Mutations in a minibinder against an HxlR family transcriptional regulator

The target is an HxlR family transcriptional regulator from Pseudomonadota.

Target sequence: MPGKVDNVFFADCAARSFFDQVANKWSVMILTVLEEKPTRFNEFMRRLEGITHKALTQALRRLERNGLISRRVLATSPVAVEYSITDLGRTLQVPFGAVYEWAINHLRHIEEAQENYDARANT

Starting binder sequence: SSDEPGDVTLDDARTLIKNLYKEFSAYVEKAAKEPPSEELRDELDDRRETIAMLLSVAQLHKKDPKYQGDKKEINAQMKLLKKMLAVADYMFNN

The predicted pose of the binder on its target:
Amino acid sequence: MPGKVDNVFFADCAARSFFDQVANKWSVMILTVLEEKPTRFNEFMRRLEGITHKALTQALRRLERNGLISRRVLATSPVAVEYSITDLGRTLQVPFGAVYEWAINHLRHIEEAQENYDARANT
Amino acid sequence: SSDEPGDVTLDDARTLIKNLYKEFSAYVEKAAKEPPSEELRDELDDRRETIAMLLSVAQLHKKDPKYQGDKKEINAQMKLLKKMLAVADYMFNN
Repeated sequence: MPGKVDNVFFADCAARSFFDQVANKWSVMILTVLEEKPTRFNEFMRRLEGITHKALTQALRRLERNGLISRRVLATSPVAVEYSITDLGRTLQVPFGAVYEWAINHLRHIEEAQENYDARANT
Repeated sequence: SSDEPGDVTLDDARTLIKNLYKEFSAYVEKAAKEPPSEELRDELDDRRETIAMLLSVAQLHKKDPKYQGDKKEINAQMKLLKKMLAVADYMFNN
């Protein structure tokens, strides 16, 4: 209950900074892909339809910086890099999945609200 | 558990960078001779990421007290990796 805090979300709060970096669709999708299996960069490009190279690089860097994913070099031919979800990253996937399920379960209600809003804006 | 960049030894890095240089050089020659394709772009994406990863490994080695006597070699590794990365970035943008 945030009733005792006059400024609930400080601009320089560490938790707010964390959310700014990772609470976005690309981070959710990256973690979802990695729950299945360790994954290479070009597979992300194929599976995350519409993502740019720059956006993927930035999202992966942020996730790695926050300890949610890791990368490792593979001594294969050719030499390759593979991303994996960390134990910490798996714990974040639980709440991210819950938000996703909430959206799916309420999609019709959300769409009705959008339609009602859009109808007012057009009149 | 997962492997981290700090798990790669300097001996490992020598071998990986040698192989990467040979493989990337061959890729550059191939890409210069073939028409643009999605397959070449996909390959470039992965190779660029591999170059960037090994640069991160070299940066960690430079800070590692265990490799204090190897800084000249590590700096040479970093210079080579930065050159490859610049080439990969140029190819991505053109």

All structures and binding outcomes here are computed predictions, and none has been checked by experiment.

1. Is E23D + A52S a good or bad idea for binding? Binder E23, in helix 1, rests against target P78 and hydrogen-bonds to the V79 backbone; binder A52, in helix 2, makes no consistent contact.

Result: Bad idea; predicted binding drops, and the starting design remains the parent sequence. The variant cannot be placed reliably on the target. Aspartate may be too short for the hydrogen bond, though either mutation could be responsible.

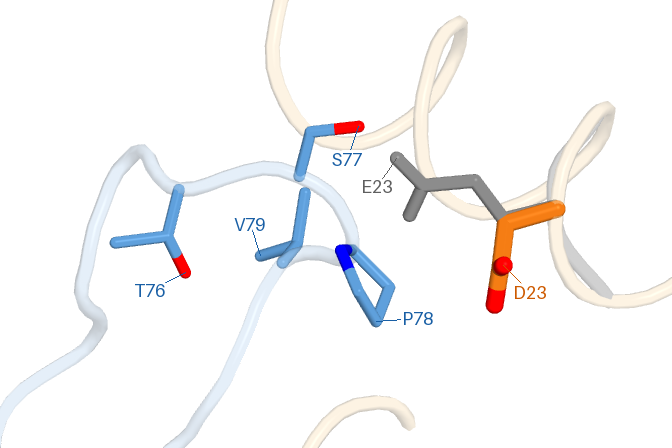
E23D near target T76, S77, P78 and V79, with the old side chain gray, the new one orange and target residues blue. Dashes in these pictures mark polar contacts in a single prediction; some don't hold up in repeat predictions, and the text doesn't count them.

2. If M53D were the only difference from the parent sequence, would binding remain the same? Binder M53, in helix 2, lies against target R71, R72 and V81.

Result: No, it is predicted to decrease. No dependable binding arrangement emerges. Despite the nearby arginines, this spot probably needs nonpolar packing that a short, charged aspartate cannot supply.

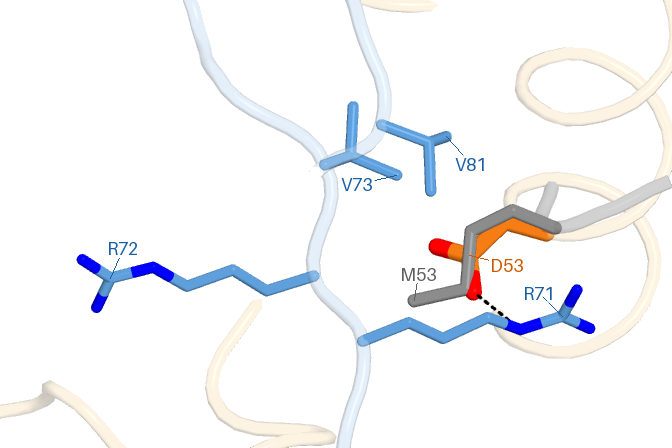
M53D beside target R71, R72, V73 and V81.

3. Is D3Y + R47P likely to make the binder stickier? Binder D3, in the N-terminal loop, has no regular partner, while R47 in helix 2 touches target P78.

Result: No, predicted binding is about unchanged, and the parent sequence stays. Y3 packs against target V73, and their backbones hydrogen-bond. Binder S1, S2 and M53 gain contacts with target A75, R72 and V73, respectively. However, P47 loses target P78, binder D45 loses target F41, and binder D46 loses its hydrogen bonds to target N42. Gains and losses may cancel.

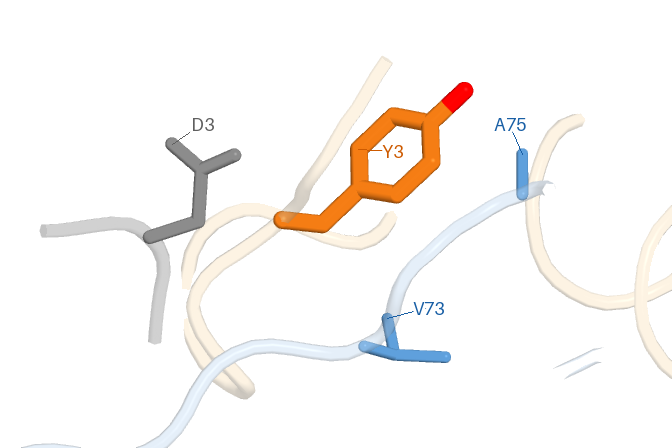
D3Y beside target V73 and A75, with the old binder laid onto the new pose.

4. What would you expect from E23Q + D45G? Binder E23 contacts target P78 and the V79 backbone; binder D45, in helix 2, leans on target F41.

Result: Expect much weaker binding. The modeled complex is too uncertain to assign contacts. Glutamine removes a charge and glycine tends to destabilize helices, so either could contribute.

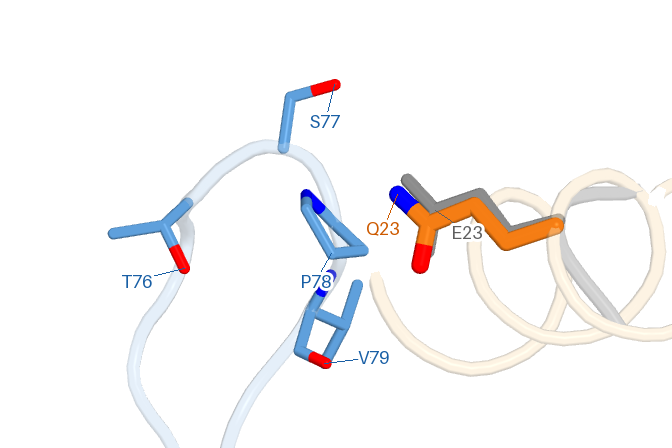
E23Q overlaid on the earlier pose, near target T76, S77, P78 and V79.

5. Would E23Y help or hurt the interaction? It replaces the binder glutamate that meets target P78 and hydrogen-bonds to the V79 backbone.

Result: Hurt, and badly, according to the prediction. No convincing docking is found. A bulky aromatic ring probably cannot reproduce the fit of glutamate against this target loop.

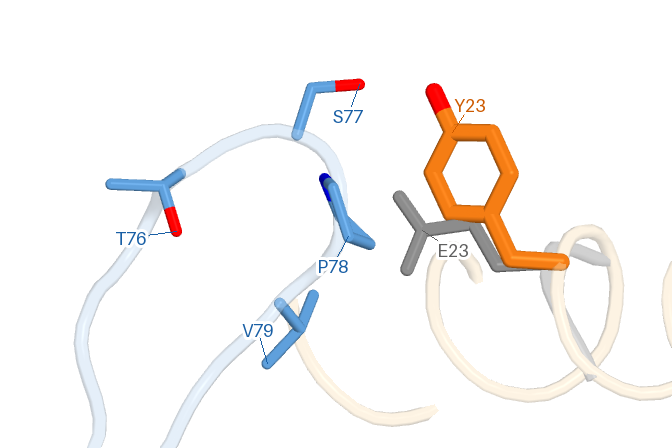
E23Y overlaid on the earlier pose, near target T76, S77, P78 and V79.

6. Does D3Y alone leave binding unchanged? In the parent sequence, loop residue D3 makes no lasting contact with the target.

Result: No, predicted binding goes up, and this becomes the parent sequence. Y3 packs against target V73, with a hydrogen bond between their backbones. Binder S1 likewise pairs with the target A75 backbone and binder S2 engages target R72, although binder D45 loses target F41. Tyrosine seems to anchor the N-terminus along the target strand. Comparison with variant 3 suggests that R47P offset this benefit, perhaps by distorting helix 2.

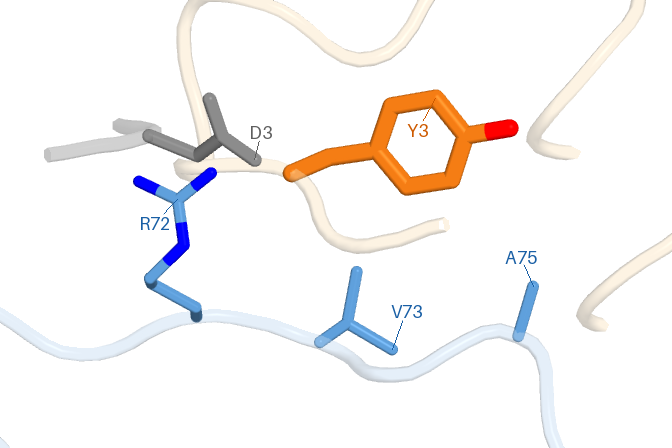
D3Y beside target R72, V73 and A75, with the old binder laid onto the new pose.

7. Is D46I a good or bad idea for binding? Binder D46, in helix 2, touches target R40 and N42, hydrogen-bonding to both the side chain and backbone of N42.

Result: Bad idea; modeled binding drops. I46 touches target N42 and A80, but its side chain cannot hydrogen-bond. Binder D42 also loses a hydrogen bond to N42, and binder E49 its salt bridge to target R61. A new hydrogen bond from binder T50 to the target V79 backbone apparently cannot compensate.

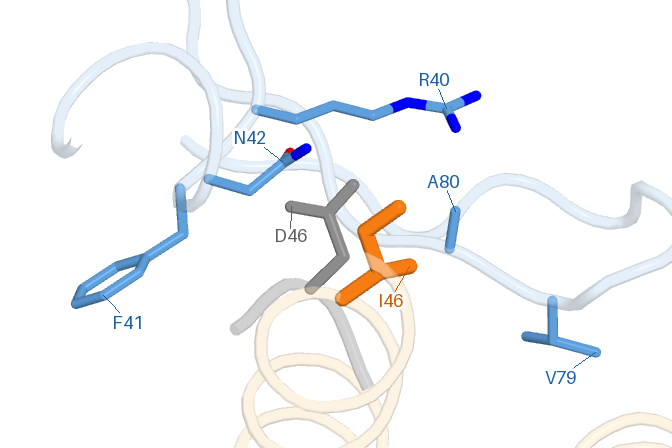
D46I among target R40, F41, N42, V79 and A80.

8. If M53K were the only change, would binding remain the same? Binder M53 now nestles among target R71, R72, V73 and V81.

Result: No, it is predicted to decrease sharply. The binder's position becomes uncertain. Lysine puts a positive charge near arginines and nonpolar valines, probably an unfavorable setting on both counts.

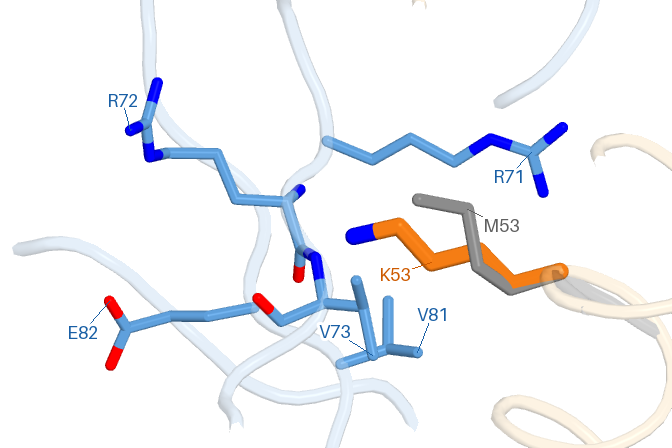
M53K overlaid on the earlier pose, near target R71, R72, V73, V81 and E82.

9. Is E49L likely to make the binder stickier? Binder E49, in helix 2, contacts target F41, V81 and Y83, hydrogen-bonds to Y83 and forms salt bridges with R61 and R71.

Result: No, it is predicted to be less sticky. L49 retains only target F41, and binder D46 loses contacts with target R40 and N42. Leucine's nonpolar surface appears a poor substitute for the carboxylate's polar network.

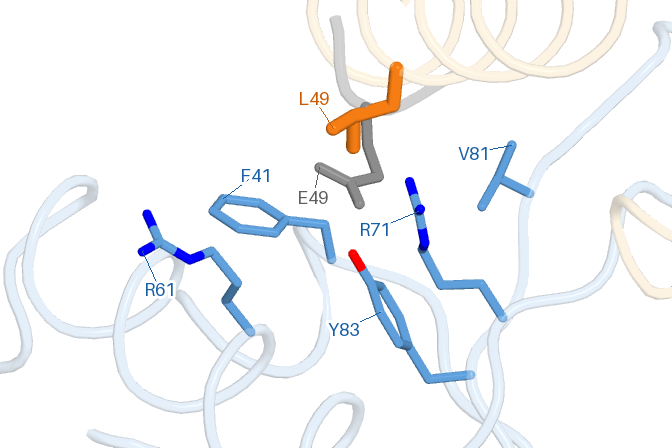
E49L among target F41, R61, R71, V81 and Y83.

10. What would you expect from S2T? Binder S2, in the N-terminal loop, touches target R72 and L74 and hydrogen-bonds to R72 through its backbone and side chain.

Result: Expect weaker binding. T2 keeps only the contact with target L74. Threonine still has a hydroxyl, but its added methyl may disturb the geometry needed to bond with R72.

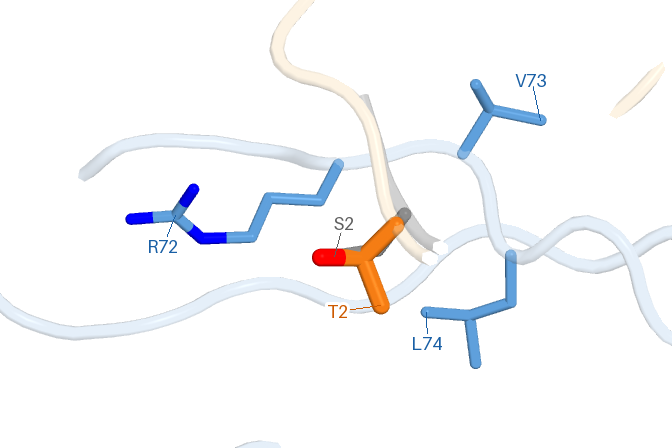
S2T beside target R72, V73 and L74.

11. Would S2L + E23L help or hurt? Binder S2 hydrogen-bonds to target R72 and touches L74; binder E23 holds the target loop at P78 and V79.

Result: Hurt, with a large predicted loss. Modeling gives no trustworthy complex. Both mutations remove hydrogen-bonding side chains, a plausible cause, but their shares cannot be separated.

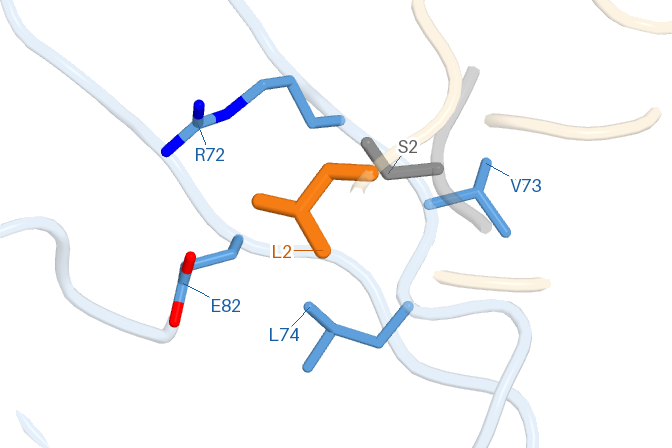
S2L near target R72, V73, L74 and E82.

12. Does S2F + D45E leave binding unchanged? Binder S2 engages target R72 and L74, while binder D45 now sits against target N42.

Result: No, computed binding goes down. F2 touches target R72 and L74 without hydrogen bonds, and E45 contacts target H53 instead of N42. Losing the R72 bonds may matter, as with S2T, though D45E could also contribute.

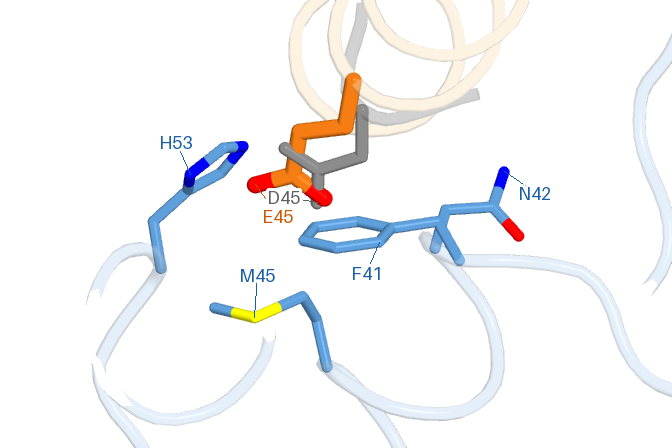
D45E near target F41, N42, M45 and H53.

13. Is M53W a good or bad idea for binding? Binder M53 occupies the patch formed by target R71, R72, V73 and V81.

Result: Bad idea; predicted affinity falls steeply. The variant finds no clear seat on the target. Tryptophan is probably too large and rigid here. Together with M53D and M53K, this suggests a need for both neutrality and the right shape.

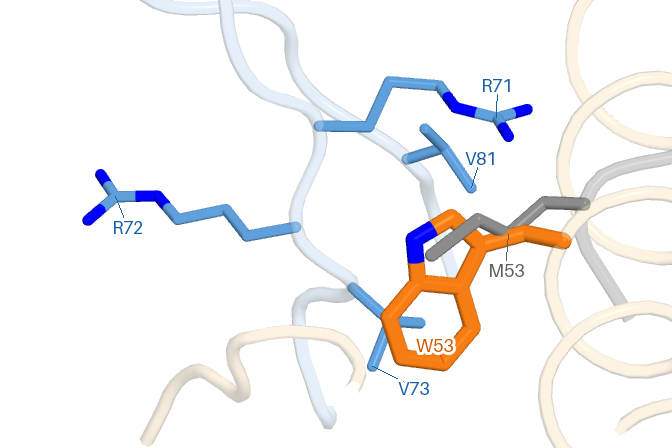
M53W beside target R71, R72, V73 and V81.

14. If L54A were the only difference from the parent sequence, would binding remain the same? Binder L54, in helix 2, only grazes target V73.

Result: No, a large decrease is predicted. The bound arrangement is no longer well defined. So light a contact does not explain the loss; leucine may instead support the packing of the binder's own helices.

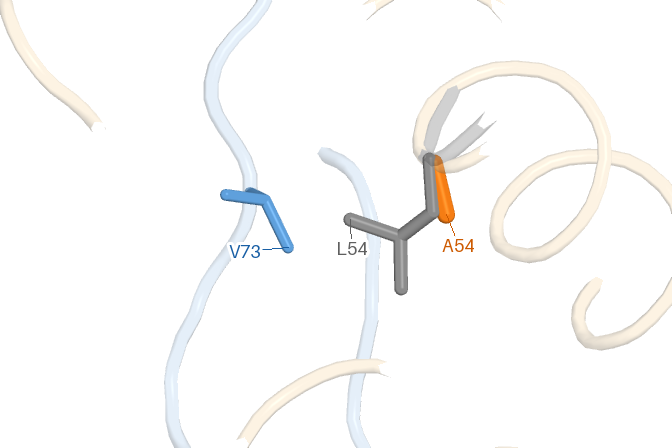
L54A overlaid on the earlier pose, beside target V73.

15. Is L16F + E43S likely to make the binder stickier? Binder L16, in helix 1, meets target V73, A75 and V79; binder E43, in helix 2, just brushes target N42.

Result: No, less sticky in the prediction. F16 keeps the same partners, S43 has no persistent contact, and binder D45 regains target F41. These contacts do not explain the decline or show which mutation causes it.

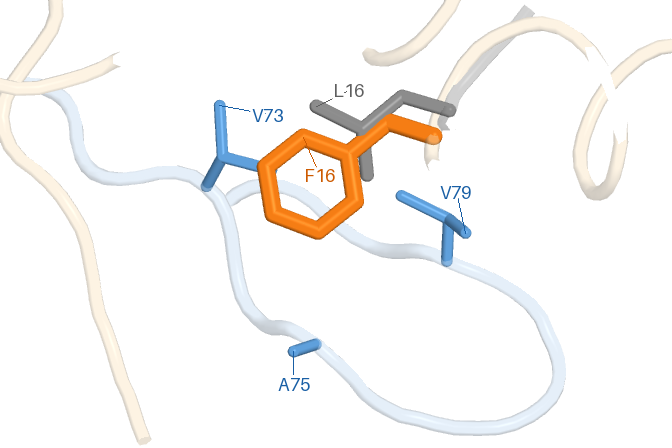
L16F beside target V73, A75 and V79.

16. What would you expect from T50F? Binder T50, in helix 2, is tucked against target V79, A80 and V81.

Result: Expect far weaker binding. No reliable placement is obtained. Threonine likely fills a tight space where a phenyl ring would force the surfaces apart.

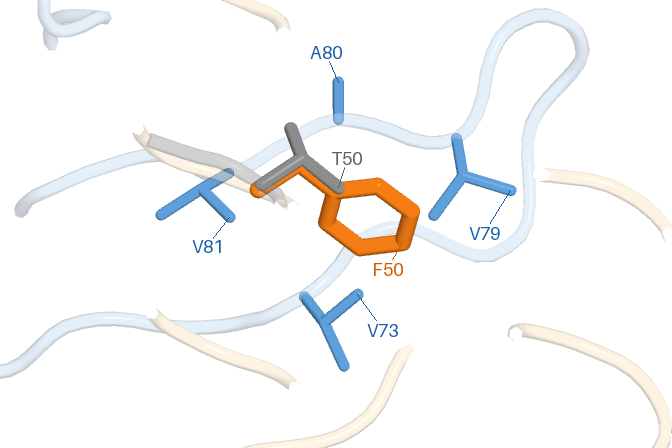
T50F overlaid on the earlier pose, near target V73, V79, A80 and V81.

17. Would D45I + M78I help or hurt? Binder D45 touches target N42, while binder M78, in helix 3, has no stable target contact.

Result: Help, by prediction, and both mutations enter the parent sequence. I45 packs against target F41 as well as N42, while I78 gains no partner. Binder E49 loses its salt bridge to target R61. Nonpolar packing against the F41 ring plausibly explains the gain, but an indirect effect of M78I cannot be excluded.

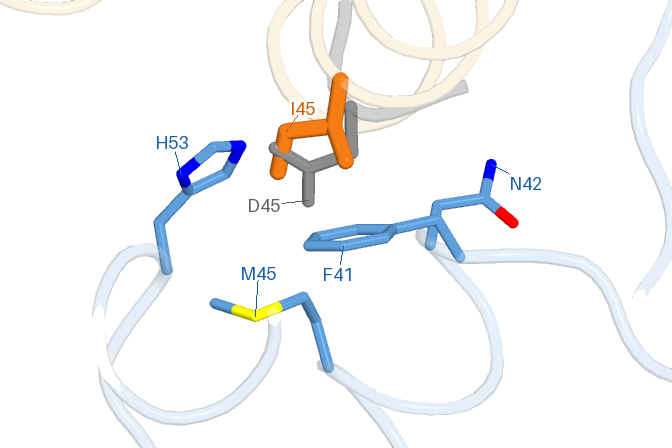
D45I near target F41, N42, M45 and H53.

18. Does S56E leave binding unchanged? Binder S56, in helix 2, makes only glancing contact with target R71.

Result: No, predicted binding goes up, and the mutation is kept. E56 forms a salt bridge with target R71, probably because glutamate supplies both reach and a complementary charge. Target R72 also gains a salt bridge with binder E4 and a hydrogen bond with the binder S2 backbone.

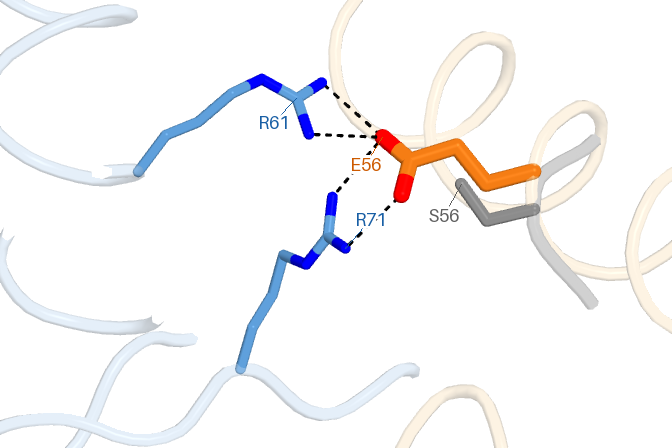
S56E near target R61 and R71.

The best design overall carries D3Y + D45I + S56E + M78I. It is predicted to bind far better than the start, with a confidently modeled interface.

Final binder sequence: SSYEPGDVTLDDARTLIKNLYKEFSAYVEKAAKEPPSEELRDELIDRRETIAMLLEVAQLHKKDPKYQGDKKEINAQIKLLKKMLAVADYMFNN

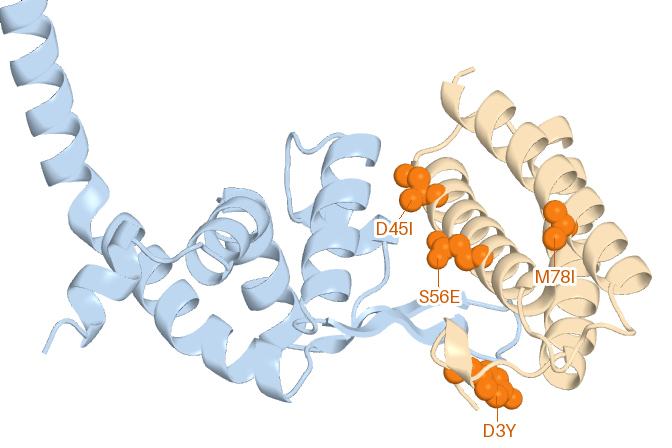
The whole final complex, with the target pale blue, the binder pale orange and side chains that differ from the start as orange spheres.

What does this target want from a binder? The predictions favor an interface centered on binder helix 2, mixing nonpolar packing with well-placed acids. For packing, they favor flexible, uncharged M53 against target R71, R72, V73 and V81, and compact T50 against target V79 and V81. Nonpolar I45 beside target F41 also looks suitable, though it appears only together with M78I. Among the acids, binder D46 hydrogen-bonds to target N42, E49 to target Y83, and E56 pairs with target R71.

Outside that helix, the predictions favor an N-terminus lying along the target strand, with aromatic Y3 against target V73 and small, polar S2 bonded to target R72. In helix 1, glutamate at 23 reaches the target V79 backbone, and L16 covers a nonpolar patch. Every variant that replaces binder S2 or E23 fares worse.

The predictions argue against charge or a large ring at binder position 53, bulk at 50, and nonpolar replacements for the acids at 46 and 49. They also disfavor proline at 47 and trimming L54 to alanine, even though that leucine hardly meets the target.